Client: The target is a bacterial DUF2384 domain-containing protein: MLETREVPIYKNHELDFSKIRKFIGIQQDDLAFLIDVSPSTLRNKKISVETRTKATPIVKIIHHLWELSGHDESKARRWLREPKERLLGLTPIEFMQINPKINTPIIEEDLRKQLYGEAMGV

The starting nanobody is: QVQLVESGGGLVQAGDSLRLSCAASGRTFRIFAMAWFRQAPGKEREFVAAIRRISGDTYYADSVRGRFTISKDNAKNTVNLRMNSLKSEDTAIYYCAAIDPSLGPVVTRLSDYNYWGQGTQVTVSS

Predicted structure:
């Protein structure tokens, strides 16, 4: 039995948008909105480089939450749904919904700092 | 601007089921959550159920938990309320409501809802 330590959003070592949707726990058309593409774009068998680039902040968020949660998909999903004081009472999903292009990278950066933190020992 | 239109109300007997539907139109991309509220004659409007638009998280008043189910179809911009095991106490005008972006919305709080439908009557005879 293989130990499953990889975040469950890949199929054959390639990014799988259906698995991304399932990880977050949202409908595919809602994922399309959060990454700023048309719903039909995500239904294509071939996903363009442009679409993968637009999805990068969401993909990084998932990787950060996977590590921060101790590889617990349910904890990652709950984090995305809990109101945050630093988001003025919005959930992370709601914050991304306001302006996916601008706000999703903000969440990515915040999680990256939490995960890799800065020991400001200088 | 968002417009909400309810449908599916009517007269049923206690123990019956009924499905309400709410169609949203206009700037629906701004909606954070949709909900059902109800108002019985001589009573205050009260929370019934809510659903967050993107996350799909659901919330229910204690009086309906286990009997009512809220669901969404974002492609059609609709929210549905399946009401099972109806009681005479469920008799009310049912209102669809939606939250526009605001700071720290509470999806169960009536005062946080910006848009309202005209309501649909549900009458449960004993």
């Amino acid at each position: 039995m293989l130990e499953t330590r990889e975040v469950p959003i890949y199929k054959n070592h390639e990014l799988d948008f259906s698995k991304i949707r399932k990880f977050i726990g949202i409908q595919q058309d809602d994922l399309a909105f959060l990454i700023d593409v048309s719903p039909s774009t995500l239904r294509n068998k071939k996903i363009s480089v442009e679409t993968r680039t637009k999805a990068t902040p969401i993909v990084k968020i998932i990787h950060h939450l996977w590590e921060l949660s101790g590889h617990d998909e349910s904890k990652a999903r709950r984090w995305l749904r809990e109101p945050k004081e630093r988001l003025l009472g919005l959930t992370p999903i709601e914050f991304m919904q306001i302006n996916p292009k601008i706000n999703t990278p903000i969440i990515e950066e915040d999680l990256r700092k939490q995960l890799y933190g800065e020991a400001m020992g200088v | 601007q968002v417009q909400l239109v309810e449908s599916g109300g009517g007269l049923v007997q206690a123990g019956d089921s009924l499905r309400l539907s709410c169609a949203a139109s206009g700037r629906t991309f701004r909606i954070f959550a949709m909900a059902w509220f109800r108002q019985a004659p001589g009573k205050e409007r009260e929370f019934v159920a809510a659903i967050r638009r993107i996350s799909g998280d659901t919330y229910y008043a204690d009086s309906v938990r286990g009997r009512f189910t809220i669901s969404k179809d974002n492609a059609k911009n609709t929210v549905n309320l399946r009401m099972n095991s109806l009681k005479s106490e469920d008799t009310a005008i049912y209102y669809c409501a939606a939250i526009d972006p605001s700071l720290g919305p509470v999806v169960t709080r009536l005062s946080d809802y910006n848009y309202w439908g005209q309501g649909t009557q549900v009458t449960v005879s004993s």

Consultant: All structures and binding effects here are model predictions, so experiments might show something different.

Client: Numbering each chain sequentially, the first variant is R52Y+L103I. In the binder, CDR2's Arg52 forms a salt bridge with target Glu94, and CDR3's Leu103 rests against target Leu88. Is binding up, down, or flat?

Consultant: Down, by prediction, with no reliable pose. Losing the salt bridge may matter, but this pair cannot separate the two substitutions. The starting design remains the incumbent.

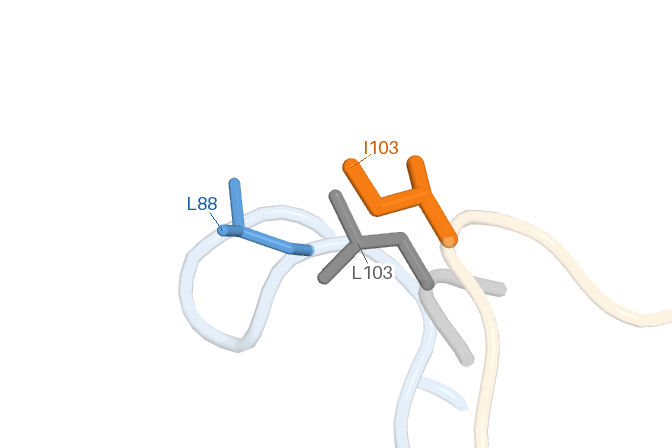
L103I beside target Leu88, overlaid on the earlier pose, with the old side chain gray, the new one orange and target residues blue. Each close-up shows one of several predicted models, with close polar atoms joined by dashes; only those that persist from model to model count as bonds in the text.

Client: Binder Ile31 makes a backbone hydrogen bond to target Gln97, and its CDR1 neighbor Phe32 contacts target Leu90, Glu94, Gln97 and Ile98. How would you sort I31L+F32K: stronger binder, weaker binder, or no change?

Consultant: Weaker binder, as modelled, and its placement is uncertain, so neither substitution stays. Lysine probably suits that partly hydrophobic patch poorly, though Leu31 could contribute.

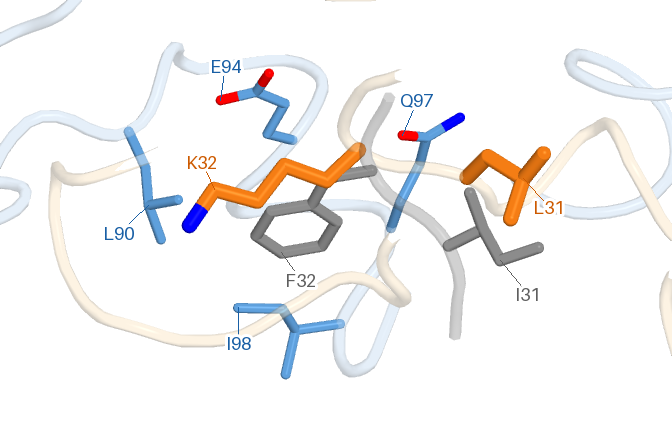
I31L+F32K with target Leu90, Glu94, Gln97 and Ile98.

Client: Leu110 in CDR3 has no steady target contact. Good or bad for binding: L110E?

Consultant: Good, the predictions say, and it becomes the incumbent. Glu110 makes no lasting contact either, so contacts don't explain the gain.

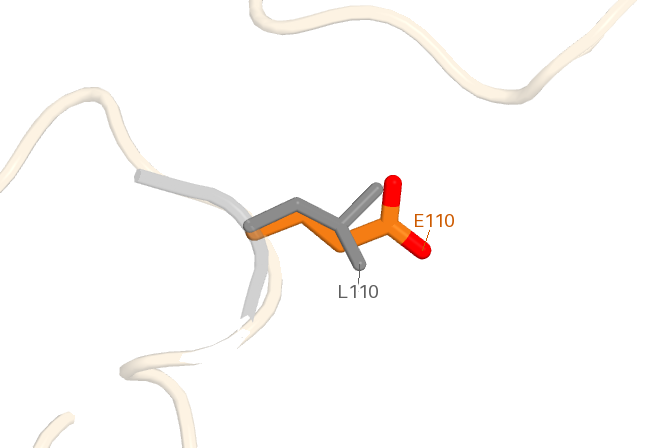
L110E, with no target residue near enough to show.

Client: Before I order F32S, which removes the binder's ring from target Leu90, Glu94, Gln97 and Ile98, does it hurt binding?

Consultant: Yes, predicted binding suffers, and no dependable pose emerges. Serine is probably too small and polar to cover that surface. Phe32 stays.

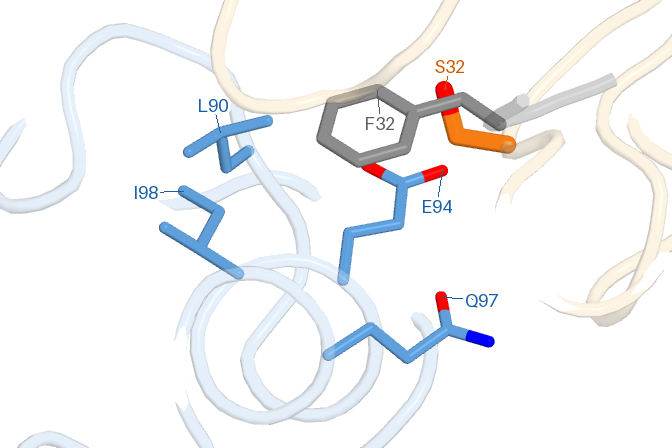
F32S with target Leu90, Glu94, Gln97 and Ile98.

Client: Ser55 in CDR2 lies against target Arg81 and makes a backbone hydrogen bond to it. How would you describe the impact of S55R?

Consultant: Strongly negative in the predictions, so Ser55 stays. The pose is unresolved, but a long, positive side chain could crowd and repel target Arg81.

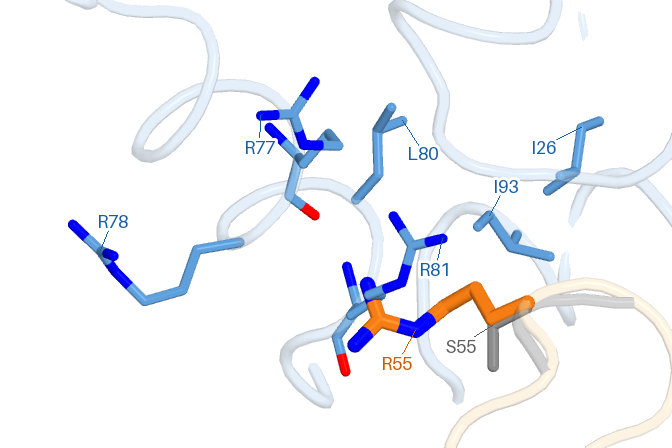
S55R overlaid on the earlier pose, with target Ile26, Arg77, Arg78, Leu80, Arg81 and Ile93.

Client: Asp100 in CDR3 lacks a steady target partner. What happens if we go with D100S?

Consultant: Computed binding improves, giving a new incumbent. Ser100 has no steady partner either, but the pose shifts. Binder Phe29 gains target Asp29, while binder Arg30 meets target Phe33 and hydrogen-bonds to the target's Gln97 backbone. Binder Ile31 loses its hydrogen bond, and Phe32 leaves target Gln97 and Ile98. Removing the charge may let CDR3 settle differently.

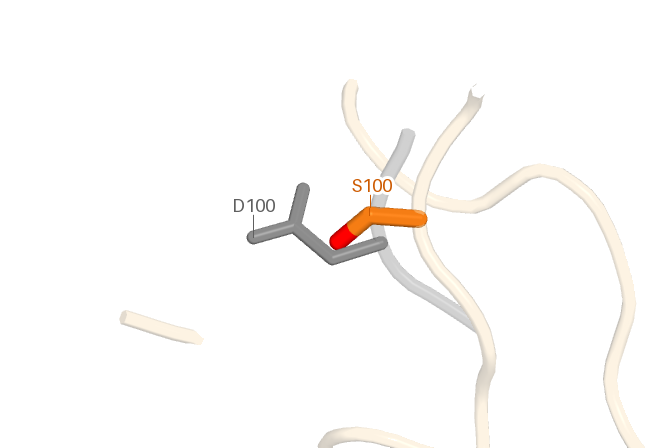
D100S with the old binder overlaid on the new pose and no target residue close enough to draw.

Client: Pro105 in CDR3 only grazes target Leu90. Up, down, or flat for P105Y?

Consultant: Down, as computed, so Pro105 stays. Tyr105 packs against target Glu94 and hydrogen-bonds to it, but the pose shifts again. The binder's Ile31 bond returns, its Phe32 regains target Ile98, and its Ile54 meets target Asp30, while its Phe29 and Arg30 lose their recent gains. Accommodating the ring may cost more than it earns.

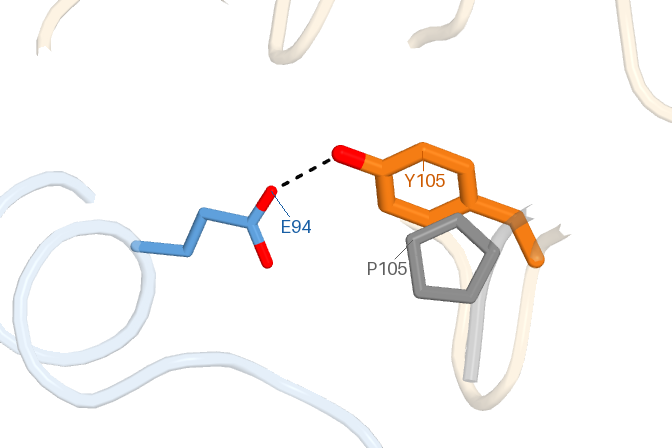
P105Y with target Glu94, the old binder overlaid on the new pose.

Client: Gly56 in CDR2 makes no consistent target contact. Is G56D stronger, weaker, or unchanged?

Consultant: Stronger, by prediction, and it joins the incumbent. Asp56 also lacks a consistent contact, leaving the cause unclear.

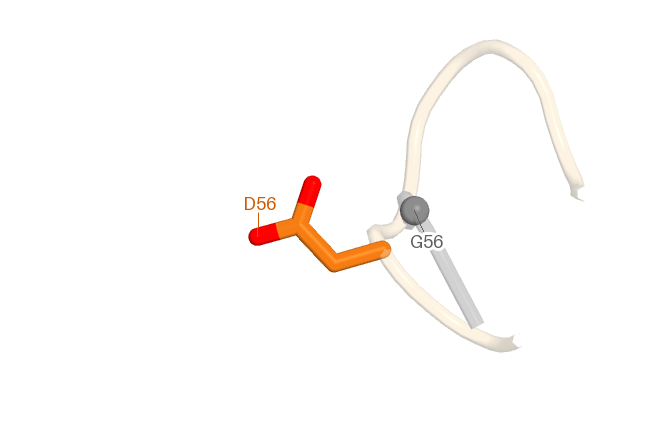
G56D, with no target residue within drawing range.

Client: Pro101 in CDR3 sits against target Ile98. Is P101I good or bad?

Consultant: Neither, as modelled, so the incumbent stands. Ile101 contacts target Glu94 and Gln97 instead, while binder Leu103 loses target Ile98. The gains and losses may cancel.

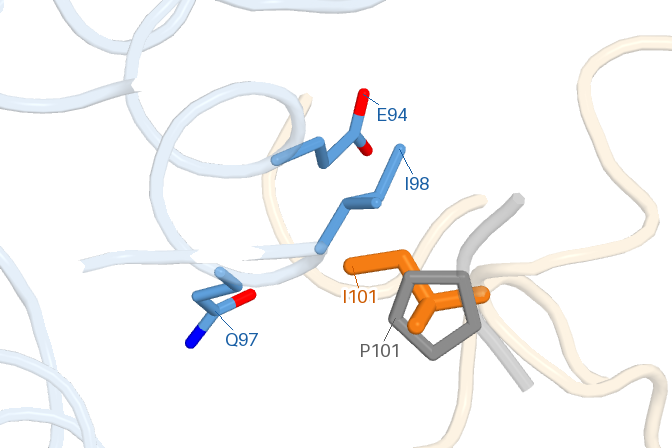
P101I with target Glu94, Gln97 and Ile98.

Client: Binder Ser55 now just brushes target Arg81, Thr91 and Glu94. Before S55V goes on the order sheet, does it hurt?

Consultant: Yes, binding is expected to suffer, so it is dropped. Valine brushes the same residues, so contacts offer no explanation. Together with the arginine result, this suggests the site prefers something small and polar.

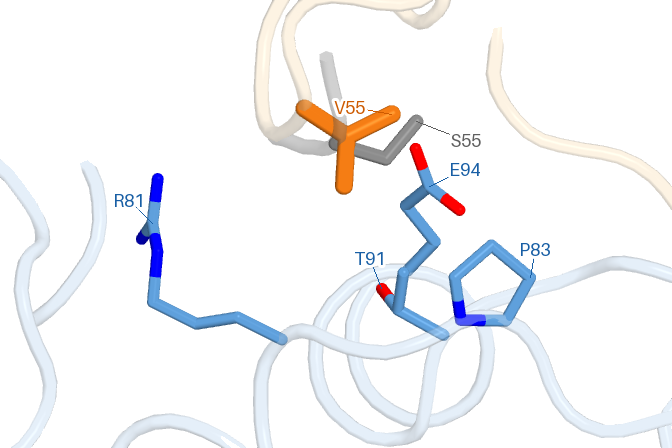
S55V with target Arg81, Pro83, Thr91 and Glu94.

Client: Phe29 in CDR1 contacts target Asp29, Asp30 and Phe33, while Ser102 in CDR3 skims target Leu90 and Ile98. What is the impact of F29S+S102K?

Consultant: Positive, according to the predictions, and both enter the incumbent. Ser29 keeps target Asp30 and Phe33, and Lys102 skims the same pair as before. Serine may suit the acidic neighbors better, or lysine may add longer-range attraction, but neither can be credited alone.

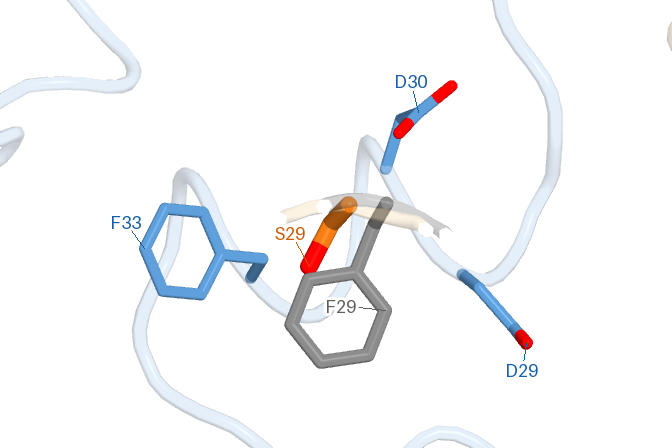
F29S with target Asp29, Asp30 and Phe33.

Client: Binder Pro101 now rests on target Gln97 and Ile98. What happens with P101L?

Consultant: Predicted binding gets much weaker, so Pro101 stays. Leu101 keeps only target Gln97, and binder Leu103 loses target Phe95. Binder Pro105 moves from target Leu90 to Gly89, and binder Ser29 trades target Phe33 for Asp29. Since isoleucine is tolerated, leucine's shape disturbing nearby hydrophobic packing is a likelier cause than losing proline.

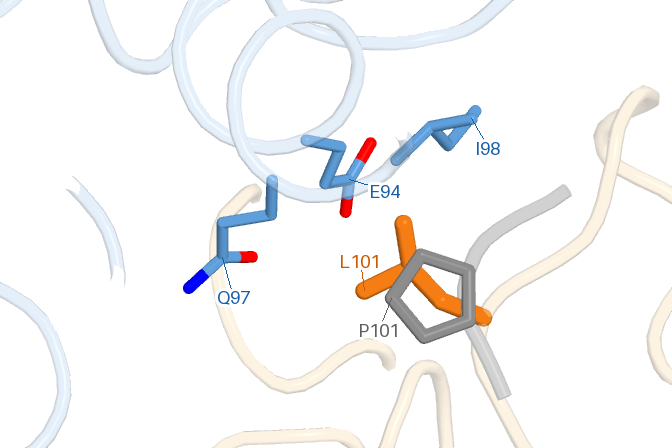
P101L with target Glu94, Gln97 and Ile98.

Client: Binder Lys102 lightly touches target Leu90 and Ile98. Up, down, or flat for K102Y?

Consultant: Far down, as modelled, so Lys102 remains. Tyr102 packs against both residues, but binder Pro101 loses target Gln97, and binder Ser29 swaps target Asp30 and Phe33 for Asp29. Fitting the ring in may disturb contacts elsewhere.

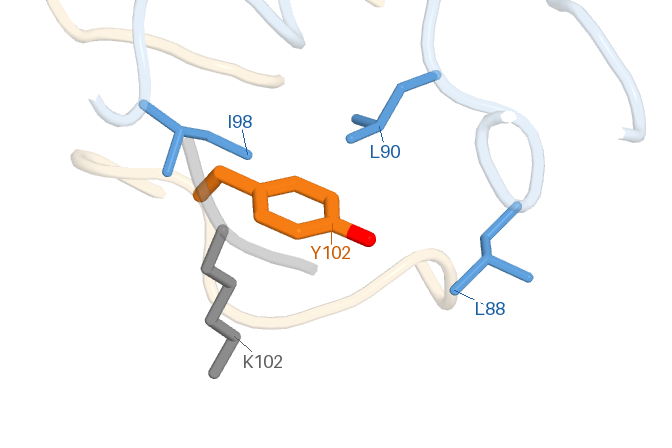
K102Y with target Leu88, Leu90 and Ile98.

Client: Binder Phe32 now lies against target Leu90 and Glu94. Which bin for F32H: stronger, weaker, or no change?

Consultant: Weaker, by prediction, so the incumbent holds. His32 keeps target Glu94 but not Leu90. Binder Ile54 also loses target Thr91, and framework Asn74 loses its backbone hydrogen bond to target Gln27. Like serine and lysine, histidine is probably too polar here.

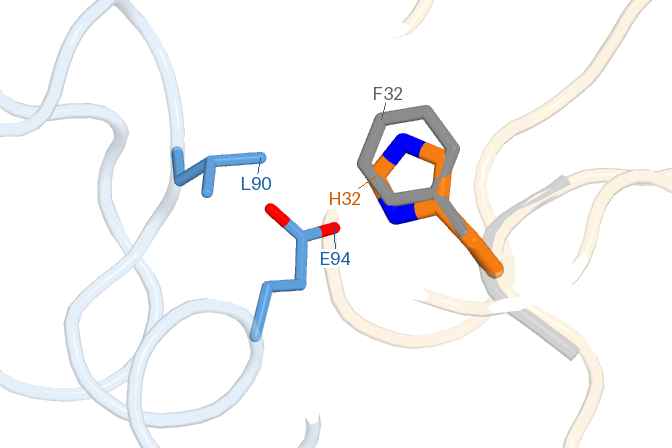
F32H with target Leu90 and Glu94.

Client: Binder Arg52 forms a salt bridge with target Glu94 and hydrogen-bonds to the target's Gly89 backbone. Good or bad: R52Y alone?

Consultant: Very bad for computed binding, with no trustworthy pose, so Arg52 stays. Tyrosine cannot supply the positive charge, which plausibly also contributes to the R52Y+L103I result.

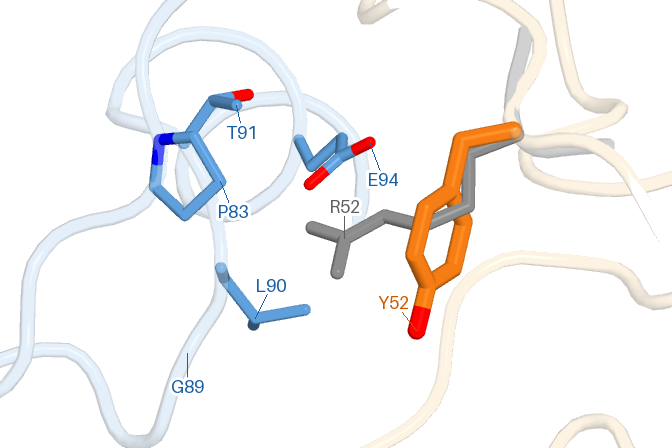
R52Y overlaid on the earlier pose, with target Pro83, Gly89, Leu90, Thr91 and Glu94.

Client: Ile54 in CDR2 contacts target Arg81, Thr91, Ile93 and Glu94, with a backbone hydrogen bond to that arginine. Binder Lys102 grazes target Leu90 and Ile98. Before I order I54V+K102D, does it hurt?

Consultant: Yes, predicted binding suffers greatly and the placement is uncertain, so neither is kept. Valine may underfill the site, and aspartate may be repelled by target Glu94, but their effects cannot be separated.

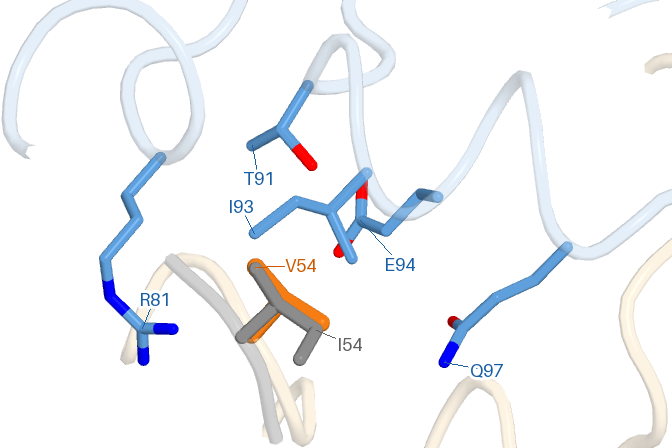
I54V with target Arg81, Thr91, Ile93, Glu94 and Gln97.

Client: Which design is best overall?

Consultant: The incumbent carrying F29S+G56D+D100S+S102K+L110E, which has a confidently modelled interface and is predicted to bind far better than the start: QVQLVESGGGLVQAGDSLRLSCAASGRTSRIFAMAWFRQAPGKEREFVAAIRRISDDTYYADSVRGRFTISKDNAKNTVNLRMNSLKSEDTAIYYCAAISPKLGPVVTRESDYNYWGQGTQVTVSS

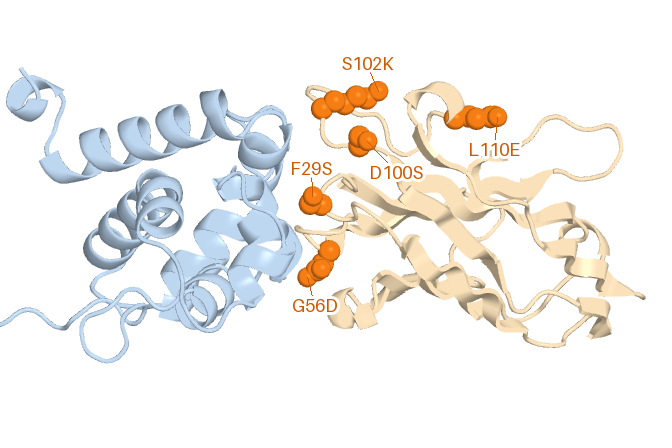
The final complex, with the target pale blue, the binder pale orange and side chains that differ from the start as orange spheres.

Client: What does this target want from a binder?

Consultant: The predictions favor an interface centered on target Glu94 and its hydrophobic neighbors. Binder Arg52 supplies the positive partner, and Phe32 a nonpolar ring against target Leu90. Binder Ile54 covers target Thr91 and Ile93, while its small neighbor Ser55 fits against target Pro83. In CDR3, Pro101, Leu103 and Pro105 lay nonpolar surface across target Leu90, Phe95, Gln97 and Ile98. Binder Ser29 meets target Asp30 and Phe33, binder Arg53 forms a salt bridge with that aspartate, and framework Asn74 bonds to target Gln27.

The predictions also favor Asp56, Ser100 and Glu110 in the binder, although none steadily touches the target. They disfavor polar replacements for binder Phe32, tyrosine at 52, arginine or valine at 55, and leucine at 101. Tyrosine at 102 or 105 is disfavored too, adding local contacts while others are lost.